The target is an archaeal HAD family hydrolase: MGRIEVVSFDMEGTLVDPGFSNLIWEEDIPRLYAEQRGIGLGAARERVLGEYTEVGEDRPEWYDVDYWFRRLGLPGDWRELLERRRDACRAYPEARGVLERLRDRHVLIVTSNTIREFLEVQLGDLDEFFAHVFSAPSDFGEVKKSTGFYLRICRMTGTAPTAMAHVGDHPRFDYEAPRQLGIEAFLLSRSGKDEGDHVVQDLREFERRLEMLEDPADR

The starting nanobody, numbered sequentially: QVQLQESGGGLVQAGGSLRLSCAASGITFRRNIMAWYRQTPGKQRERIAIILARGYTNYVDSVKGRFTISRDDAKNTMYLQMNSLIPEDTAVYYCNLIHFGKYGVDEFWGRGTQVTVSS

Here is the predicted structure of the unmutated complex.
Amino acid sequence: MGRIEVVSFDMEGTLVDPGFSNLIWEEDIPRLYAEQRGIGLGAARERVLGEYTEVGEDRPEWYDVDYWFRRLGLPGDWRELLERRRDACRAYPEARGVLERLRDRHVLIVTSNTIREFLEVQLGDLDEFFAHVFSAPSDFGEVKKSTGFYLRICRMTGTAPTAMAHVGDHPRFDYEAPRQLGIEAFLLSRSGKDEGDHVVQDLREFERRLEMLEDPADR
Amino acid sequence: QVQLQESGGGLVQAGGSLRLSCAASGITFRRNIMAWYRQTPGKQRERIAIILARGYTNYVDSVKGRFTISRDDAKNTMYLQMNSLIPEDTAVYYCNLIHFGKYGVDEFWGRGTQVTVSS
Repeated sequence: MGRIEVVSFDMEGTLVDPGFSNLIWEEDIPRLYAEQRGIGLGAARERVLGEYTEVGEDRPEWYDVDYWFRRLGLPGDWRELLERRRDACRAYPEARGVLERLRDRHVLIVTSNTIREFLEVQLGDLDEFFAHVFSAPSDFGEVKKSTGFYLRICRMTGTAPTAMAHVGDHPRFDYEAPRQLGIEAFLLSRSGKDEGDHVVQDLREFERRLEMLEDPADR
Repeated sequence: QVQLQESGGGLVQAGGSLRLSCAASGITFRRNIMAWYRQTPGKQRERIAIILARGYTNYVDSVKGRFTISRDDAKNTMYLQMNSLIPEDTAVYYCNLIHFGKYGVDEFWGRGTQVTVSS
């Protein structure tokens, strides 16, 4: 049995592209606002994005779709909106193959900054690979994946931090935060703009780096 | 509303075996984290075995190789097979379930079952 028992994945930018969320927050909600107020879409988009900025990403309300529907006076059921956009969810091409190869040797989990309803739609067929899906906002009322968030996950799963690996695309939340506990953290840079020993460009490279940790002699 | 009920405890001679069961009602096991704890008088509860969805398990060193945790999601029941019992295993054993609900994480406990290992 190798050293790494649990492998944690960020969702957007790592397993799936952010297109689904972008459509919901930046197109669909502004469109509903425009229709409700009888104004042009451009004006509505400016107002809605301005409202997002006023609240800011550090507040719990940032992720709370019910709050935004109330604040913006939007009609309807936002859950139906998510379902109508299901076909906008796109897993990265290598994601399924990497998960298939890792599932037999590791416990796979998702750790995400987005709400559970988004995760449920975005996971799609990938759901079968994961023992647990953790949502910082939905499960713990937390805005960001802090070092404390990762410590809690390690404790809840019975996993020593040094027996966990994590991959995600945010320098602070996916690399710096987990690294402080001794988690084997890799920064995923699909654009290639980031540099460093723990930077990987896709999940196949992450898989190879993980294998090197497990058994260097068999590489 | 959620209830966990342990069974299968009792008195057993050293070297013997017991199988503990934890039946859940009012909740299903899917995606829940489950564990067995034990407690001797005057000490804090100790988590001795944990089982995640899809069957990943972990144990404390003192029971590794002797105890096996398992779950049967169809029966909504978790088990602890305890082999090669020693007097130090004498304790009240508790079932624990962590549920990931729509509005957060809830933790549930059983009432406990006594296991006594005689020399």

All structures and mutation effects here are computational predictions, not measurements.

## Mutant 1

Problem: Evaluate the predicted effect of I98→L, in the binder's CDR3, on affinity.

Solution: Predicted affinity increases greatly. Leucine only grazes target M156, which isoleucine rested against, while binder R31 gains contact with target H132, and binder Y56 with target V6 and T159. These shifts do not clearly explain so large a gain. This mutant becomes the baseline.

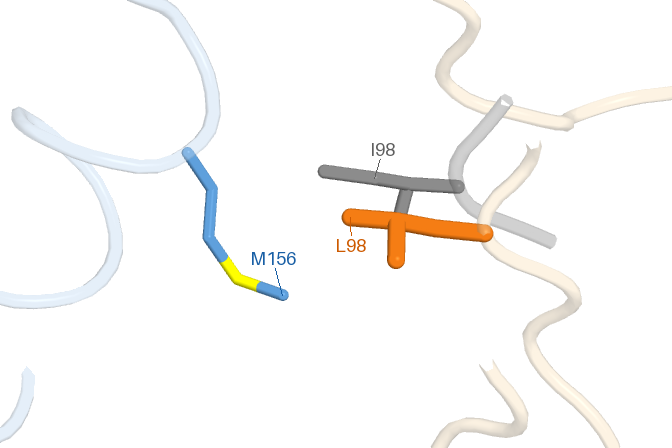
I98→L beside target M156, with the old side chain gray, the new orange and the target blue. Here and below, any dashes link polar atoms that lie close in one sampled model; a bond that most other predictions lack is treated as absent in the text.

## Mutant 2

Problem: Do R54→K and Y56→G in CDR2, with K102→R in CDR3, do anything to predicted binding?

Solution: Not really, they are predicted to be neutral. Glycine gives up tyrosine's packing, but K54 adds a backbone hydrogen bond to target A131, and R102 a salt bridge to target E117. Gains may offset losses. The baseline stays.

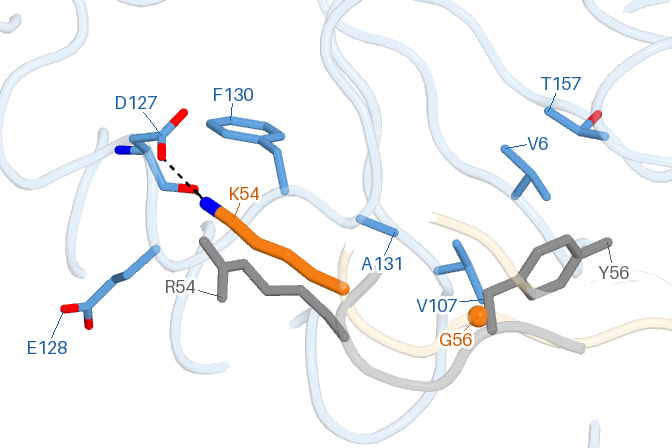
R54→K and Y56→G near target V107, D127 and A131.

## Mutant 3

Problem: Are R54→H and Y56→V in CDR2, with F100→W in CDR3, likely to harm binding?

Solution: Yes, they are predicted to be very harmful. H54 loses arginine's salt bridge to target D127 and its hydrogen bonds, while V56 keeps only target V107. W100 hydrogen-bonds to target D139 but leaves target H132. No single mutation can be blamed.

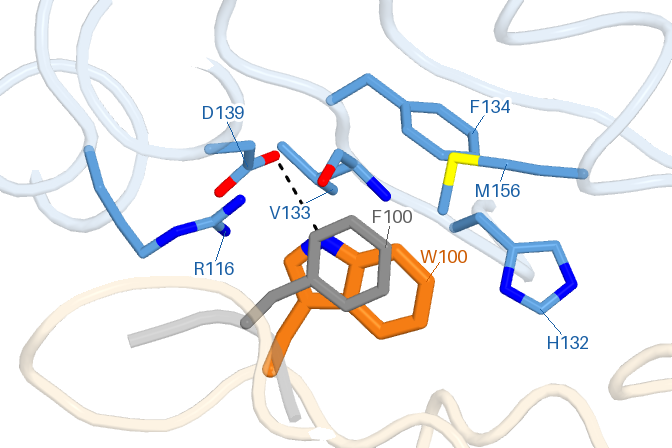
F100→W among target R116, F134, D139 and M156.

## Mutant 4

Problem: Do R31→G in CDR1 and A53→S and R54→K in CDR2 reduce predicted binding?

Solution: Yes, predicted binding falls. S53 and K54 add hydrogen bonds to target A131, but G31 loses arginine's salt bridge to target D127 and its packing against target H132 and V133. That loss may outweigh the gains.

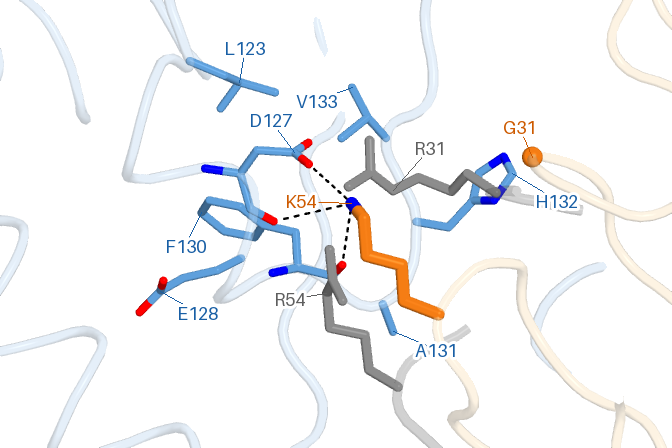
R31→G and R54→K near target D127, A131 and H132.

## Mutant 5

Problem: Does I33→V, in CDR1, compromise predicted binding relative to the baseline?

Solution: Yes, the predicted loss is large. Isoleucine lies against target H132 and F134. Valine, one carbon smaller, only brushes target H132 and M156, suggesting that it underfills this spot.

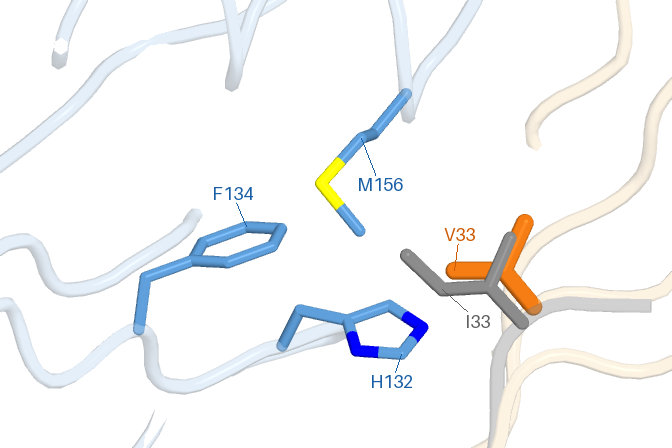
I33→V beside target H132, F134 and M156.

## Mutant 6

Problem: Evaluate the predicted effect on affinity of I33→L in CDR1, with F100→Y and G104→K in CDR3.

Solution: Predicted affinity decreases sharply. In the baseline, I33 and F100 share target H132 and F134, and G104 hydrogen-bonds to target S138. The mutant cannot be placed reliably, so the cause is unresolved.

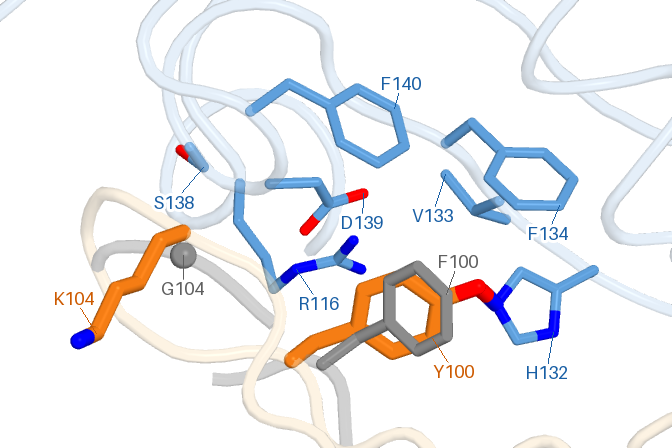
F100→Y and G104→K near target F134, S138 and D139.

## Mutant 7

Problem: Does F100→R, in CDR3, do anything to predicted binding?

Solution: Yes, predicted binding weakens greatly. Phenylalanine nestles among target H132, F134, D139 and M156. No dependable arrangement emerges with arginine, whose charge probably suits this largely nonpolar patch poorly.

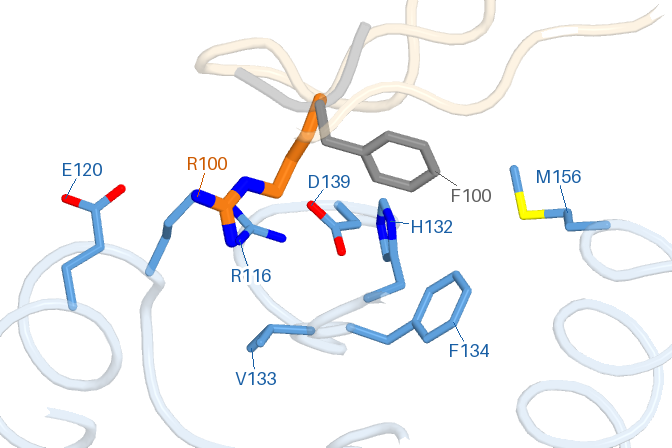
F100→R overlaid on the baseline pose, near target H132, F134 and M156.

## Mutant 8

Problem: Are R30→K in CDR1 and A53→T in CDR2 likely to harm binding?

Solution: Yes, they are predicted to be harmful. Position 30 makes no lasting contact either way, and position 53 still only skims target A131. Binder R31 loses its packing against target H132, but the contacts offer no clear explanation.

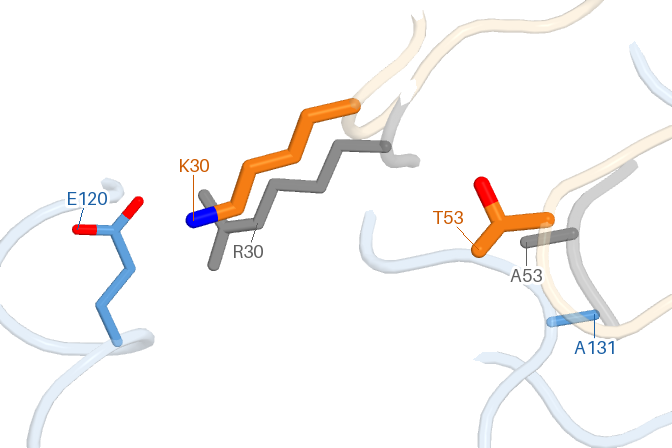
R30→K and A53→T with target E120 and A131.

## Mutant 9

Problem: Does I33→E, in CDR1, reduce predicted binding?

Solution: Yes, predicted binding drops steeply, and the binder's placement becomes uncertain. Burying a carboxylate where isoleucine meets target H132 and F134 is probably costly.

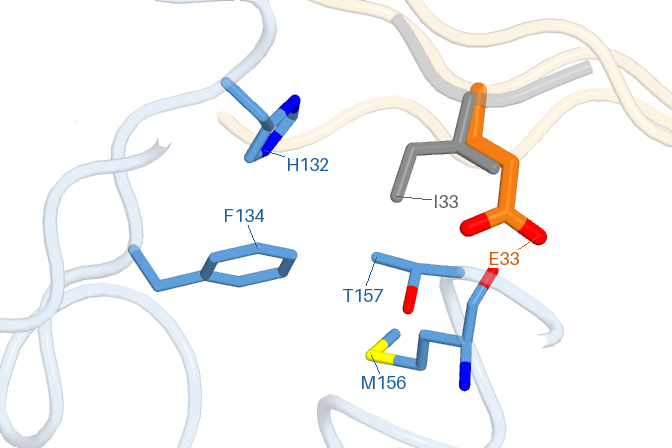
I33→E overlaid on the baseline pose, near target H132, F134 and M156.

## Mutant 10

Problem: Do I50→L and T57→A, in CDR2, compromise predicted binding relative to the baseline?

Solution: No, they are a predicted improvement. L50 keeps isoleucine's contact with target T157, and position 57 still has no stable partner. Binder I33 gains target M156, while binder R54 loses its salt bridge to target D127. Better packing may contribute, but neither mutation is isolated. Both enter the baseline.

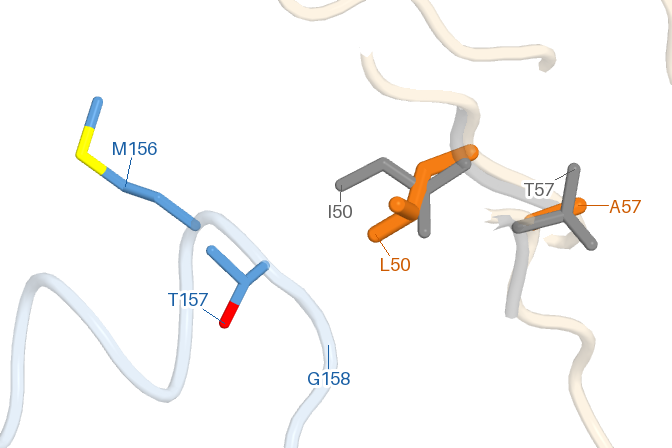
I50→L and T57→A near target M156, T157 and G158.

## Mutant 11

Problem: Evaluate the predicted effect of G104→S, in CDR3, on affinity.

Solution: Predicted affinity decreases. The backbone hydrogen bond to target S138 survives, so contacts do not explain the loss. The loop may prefer a shape that glycine adopts more easily.

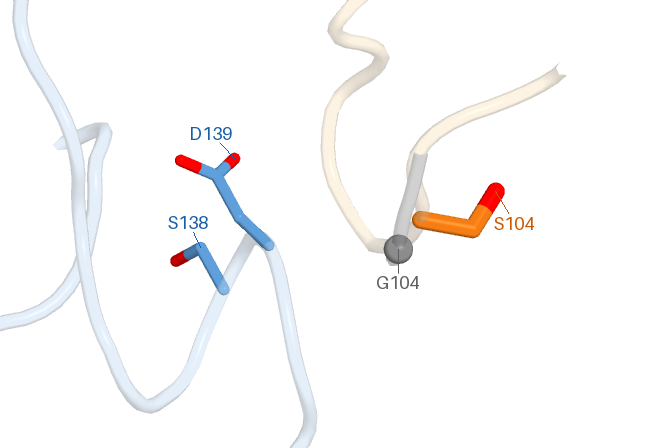
G104→S beside target S138 and D139.

## Mutant 12

Problem: Does G104→I, in CDR3, do anything to predicted binding?

Solution: Yes, predicted binding weakens. Isoleucine keeps the bond to target S138 and adds packing against target F140. As with serine, losing glycine's backbone freedom may matter more than the contacts.

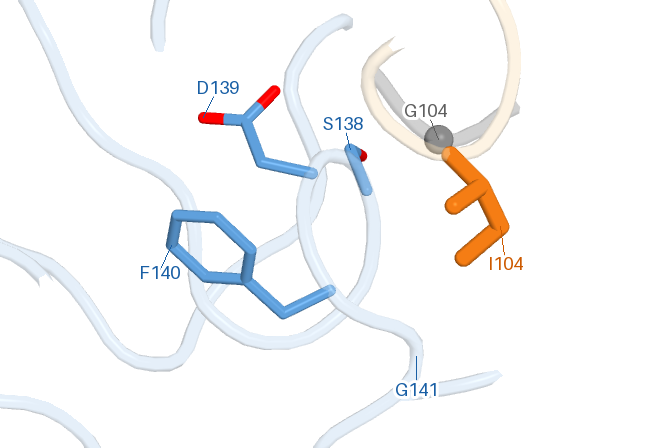
G104→I beside target S138, D139 and F140.

## Mutant 13

Problem: Is Y56→G alone, in CDR2, likely to harm binding?

Solution: Yes, it is predicted to be very harmful. Tyrosine covers target V6 and V107, whereas glycine scarcely reaches the latter. Binder R54 also loses its hydrogen bond to target E128. Unlike in mutant 2, no new contacts appear that might compensate.

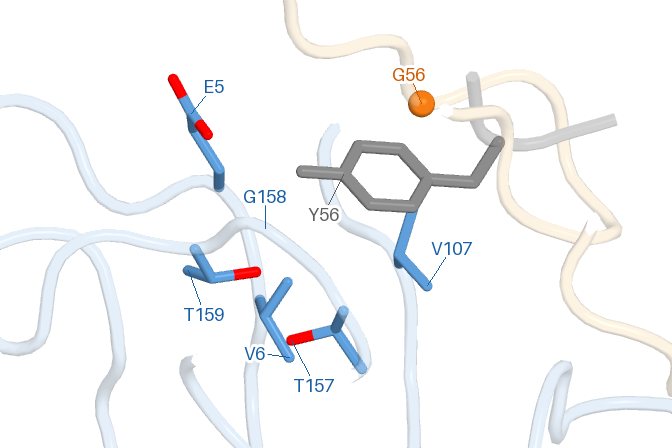
Y56→G near target V6 and V107.

## Mutant 14

Problem: Do I33→V in CDR1 and Y103→G and G104→T in CDR3 reduce predicted binding?

Solution: Yes, predicted binding falls greatly. The backbone bond to target S138 passes from position 104 to 103, and T104 bonds to target D139. V33 again loses packing, which could suffice given mutant 5, though the CDR3 mutations may contribute.

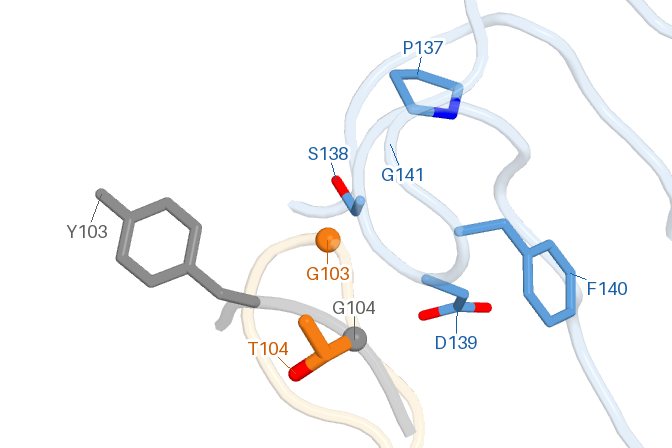
Y103→G and G104→T near target S138 and D139, with the baseline binder overlaid on the new pose.

## Mutant 15

Problem: Does R54→K alone, in CDR2, compromise predicted binding relative to the baseline?

Solution: No, predicted binding roughly matches it. Lysine preserves the positive charge and the hydrogen bond to target E128's backbone, while its packing moves to target F130 and A131. The baseline stays.

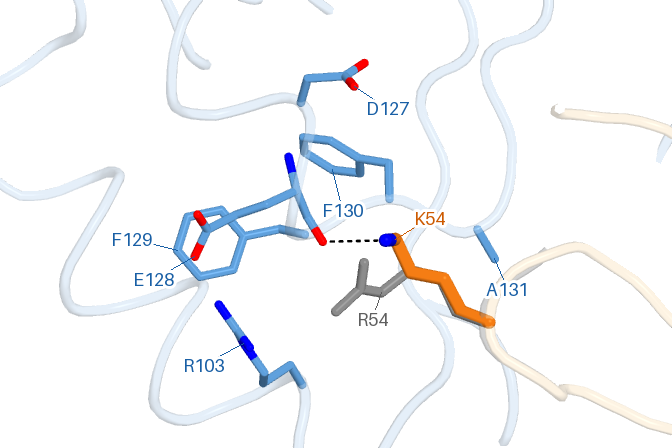
R54→K near target E128, F130 and A131.

## Mutant 16

Problem: Evaluate the predicted effect on affinity of A53→S, R54→K and Y56→G, all in CDR2.

Solution: Predicted affinity increases. Where alanine simply touched target A131, S53 hydrogen-bonds to it and to target H132. K54 trades target E128 for a salt bridge to target D127 and hydrogen bonds to the target backbone at D127, F130 and A131. Binder R31 switches its salt bridge from target D127 to E120. This polar network may outweigh the lost tyrosine packing, so costly in mutant 13. All three mutations enter the baseline.

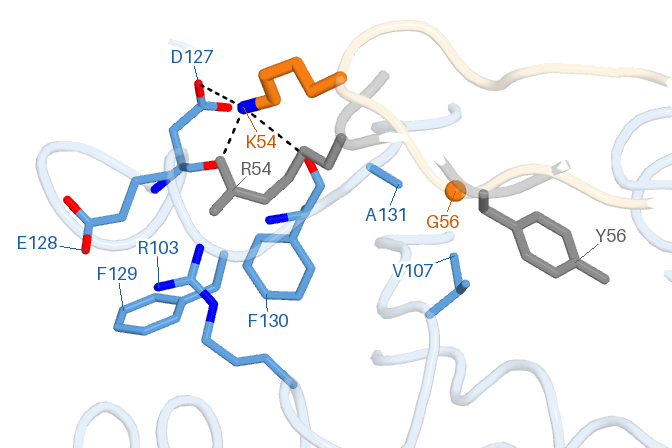
R54→K and Y56→G near target V107, D127, F130 and A131.

## What the predictions favor

Mutant 16 is the best design, with predicted binding far above the start. It carries I50→L, A53→S, R54→K, Y56→G, T57→A and I98→L.

Its sequence: QVQLQESGGGLVQAGGSLRLSCAASGITFRRNIMAWYRQTPGKQRERIALILSKGGANYVDSVKGRFTISRDDAKNTMYLQMNSLIPEDTAVYYCNLLHFGKYGVDEFWGRGTQVTVSS

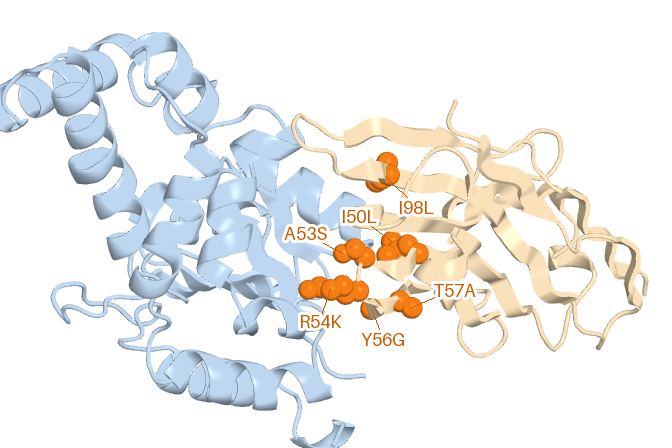
The final complex, with the target pale blue, the binder pale orange and mutated side chains as orange spheres.

The predictions favor a closely fitted hydrophobic core, with binder I33, L98 and F100 over the patch formed by target H132, F134 and M156. On either side, binder L50 and L52 meet target T157, and binder V105 meets target D139 and F140.

At the rim, they favor serine at binder position 53 together with lysine at 54, bonding to the target between D127 and H132. They also favor glycine at binder position 104 and, less certainly, arginine at 31 near the target's acidic residues.

The changes to avoid are charge at binder positions 33 or 100, a smaller side chain at 33, and a larger residue at 104. Removing binder Y56 appears tolerable only when accompanying mutations supply new contacts.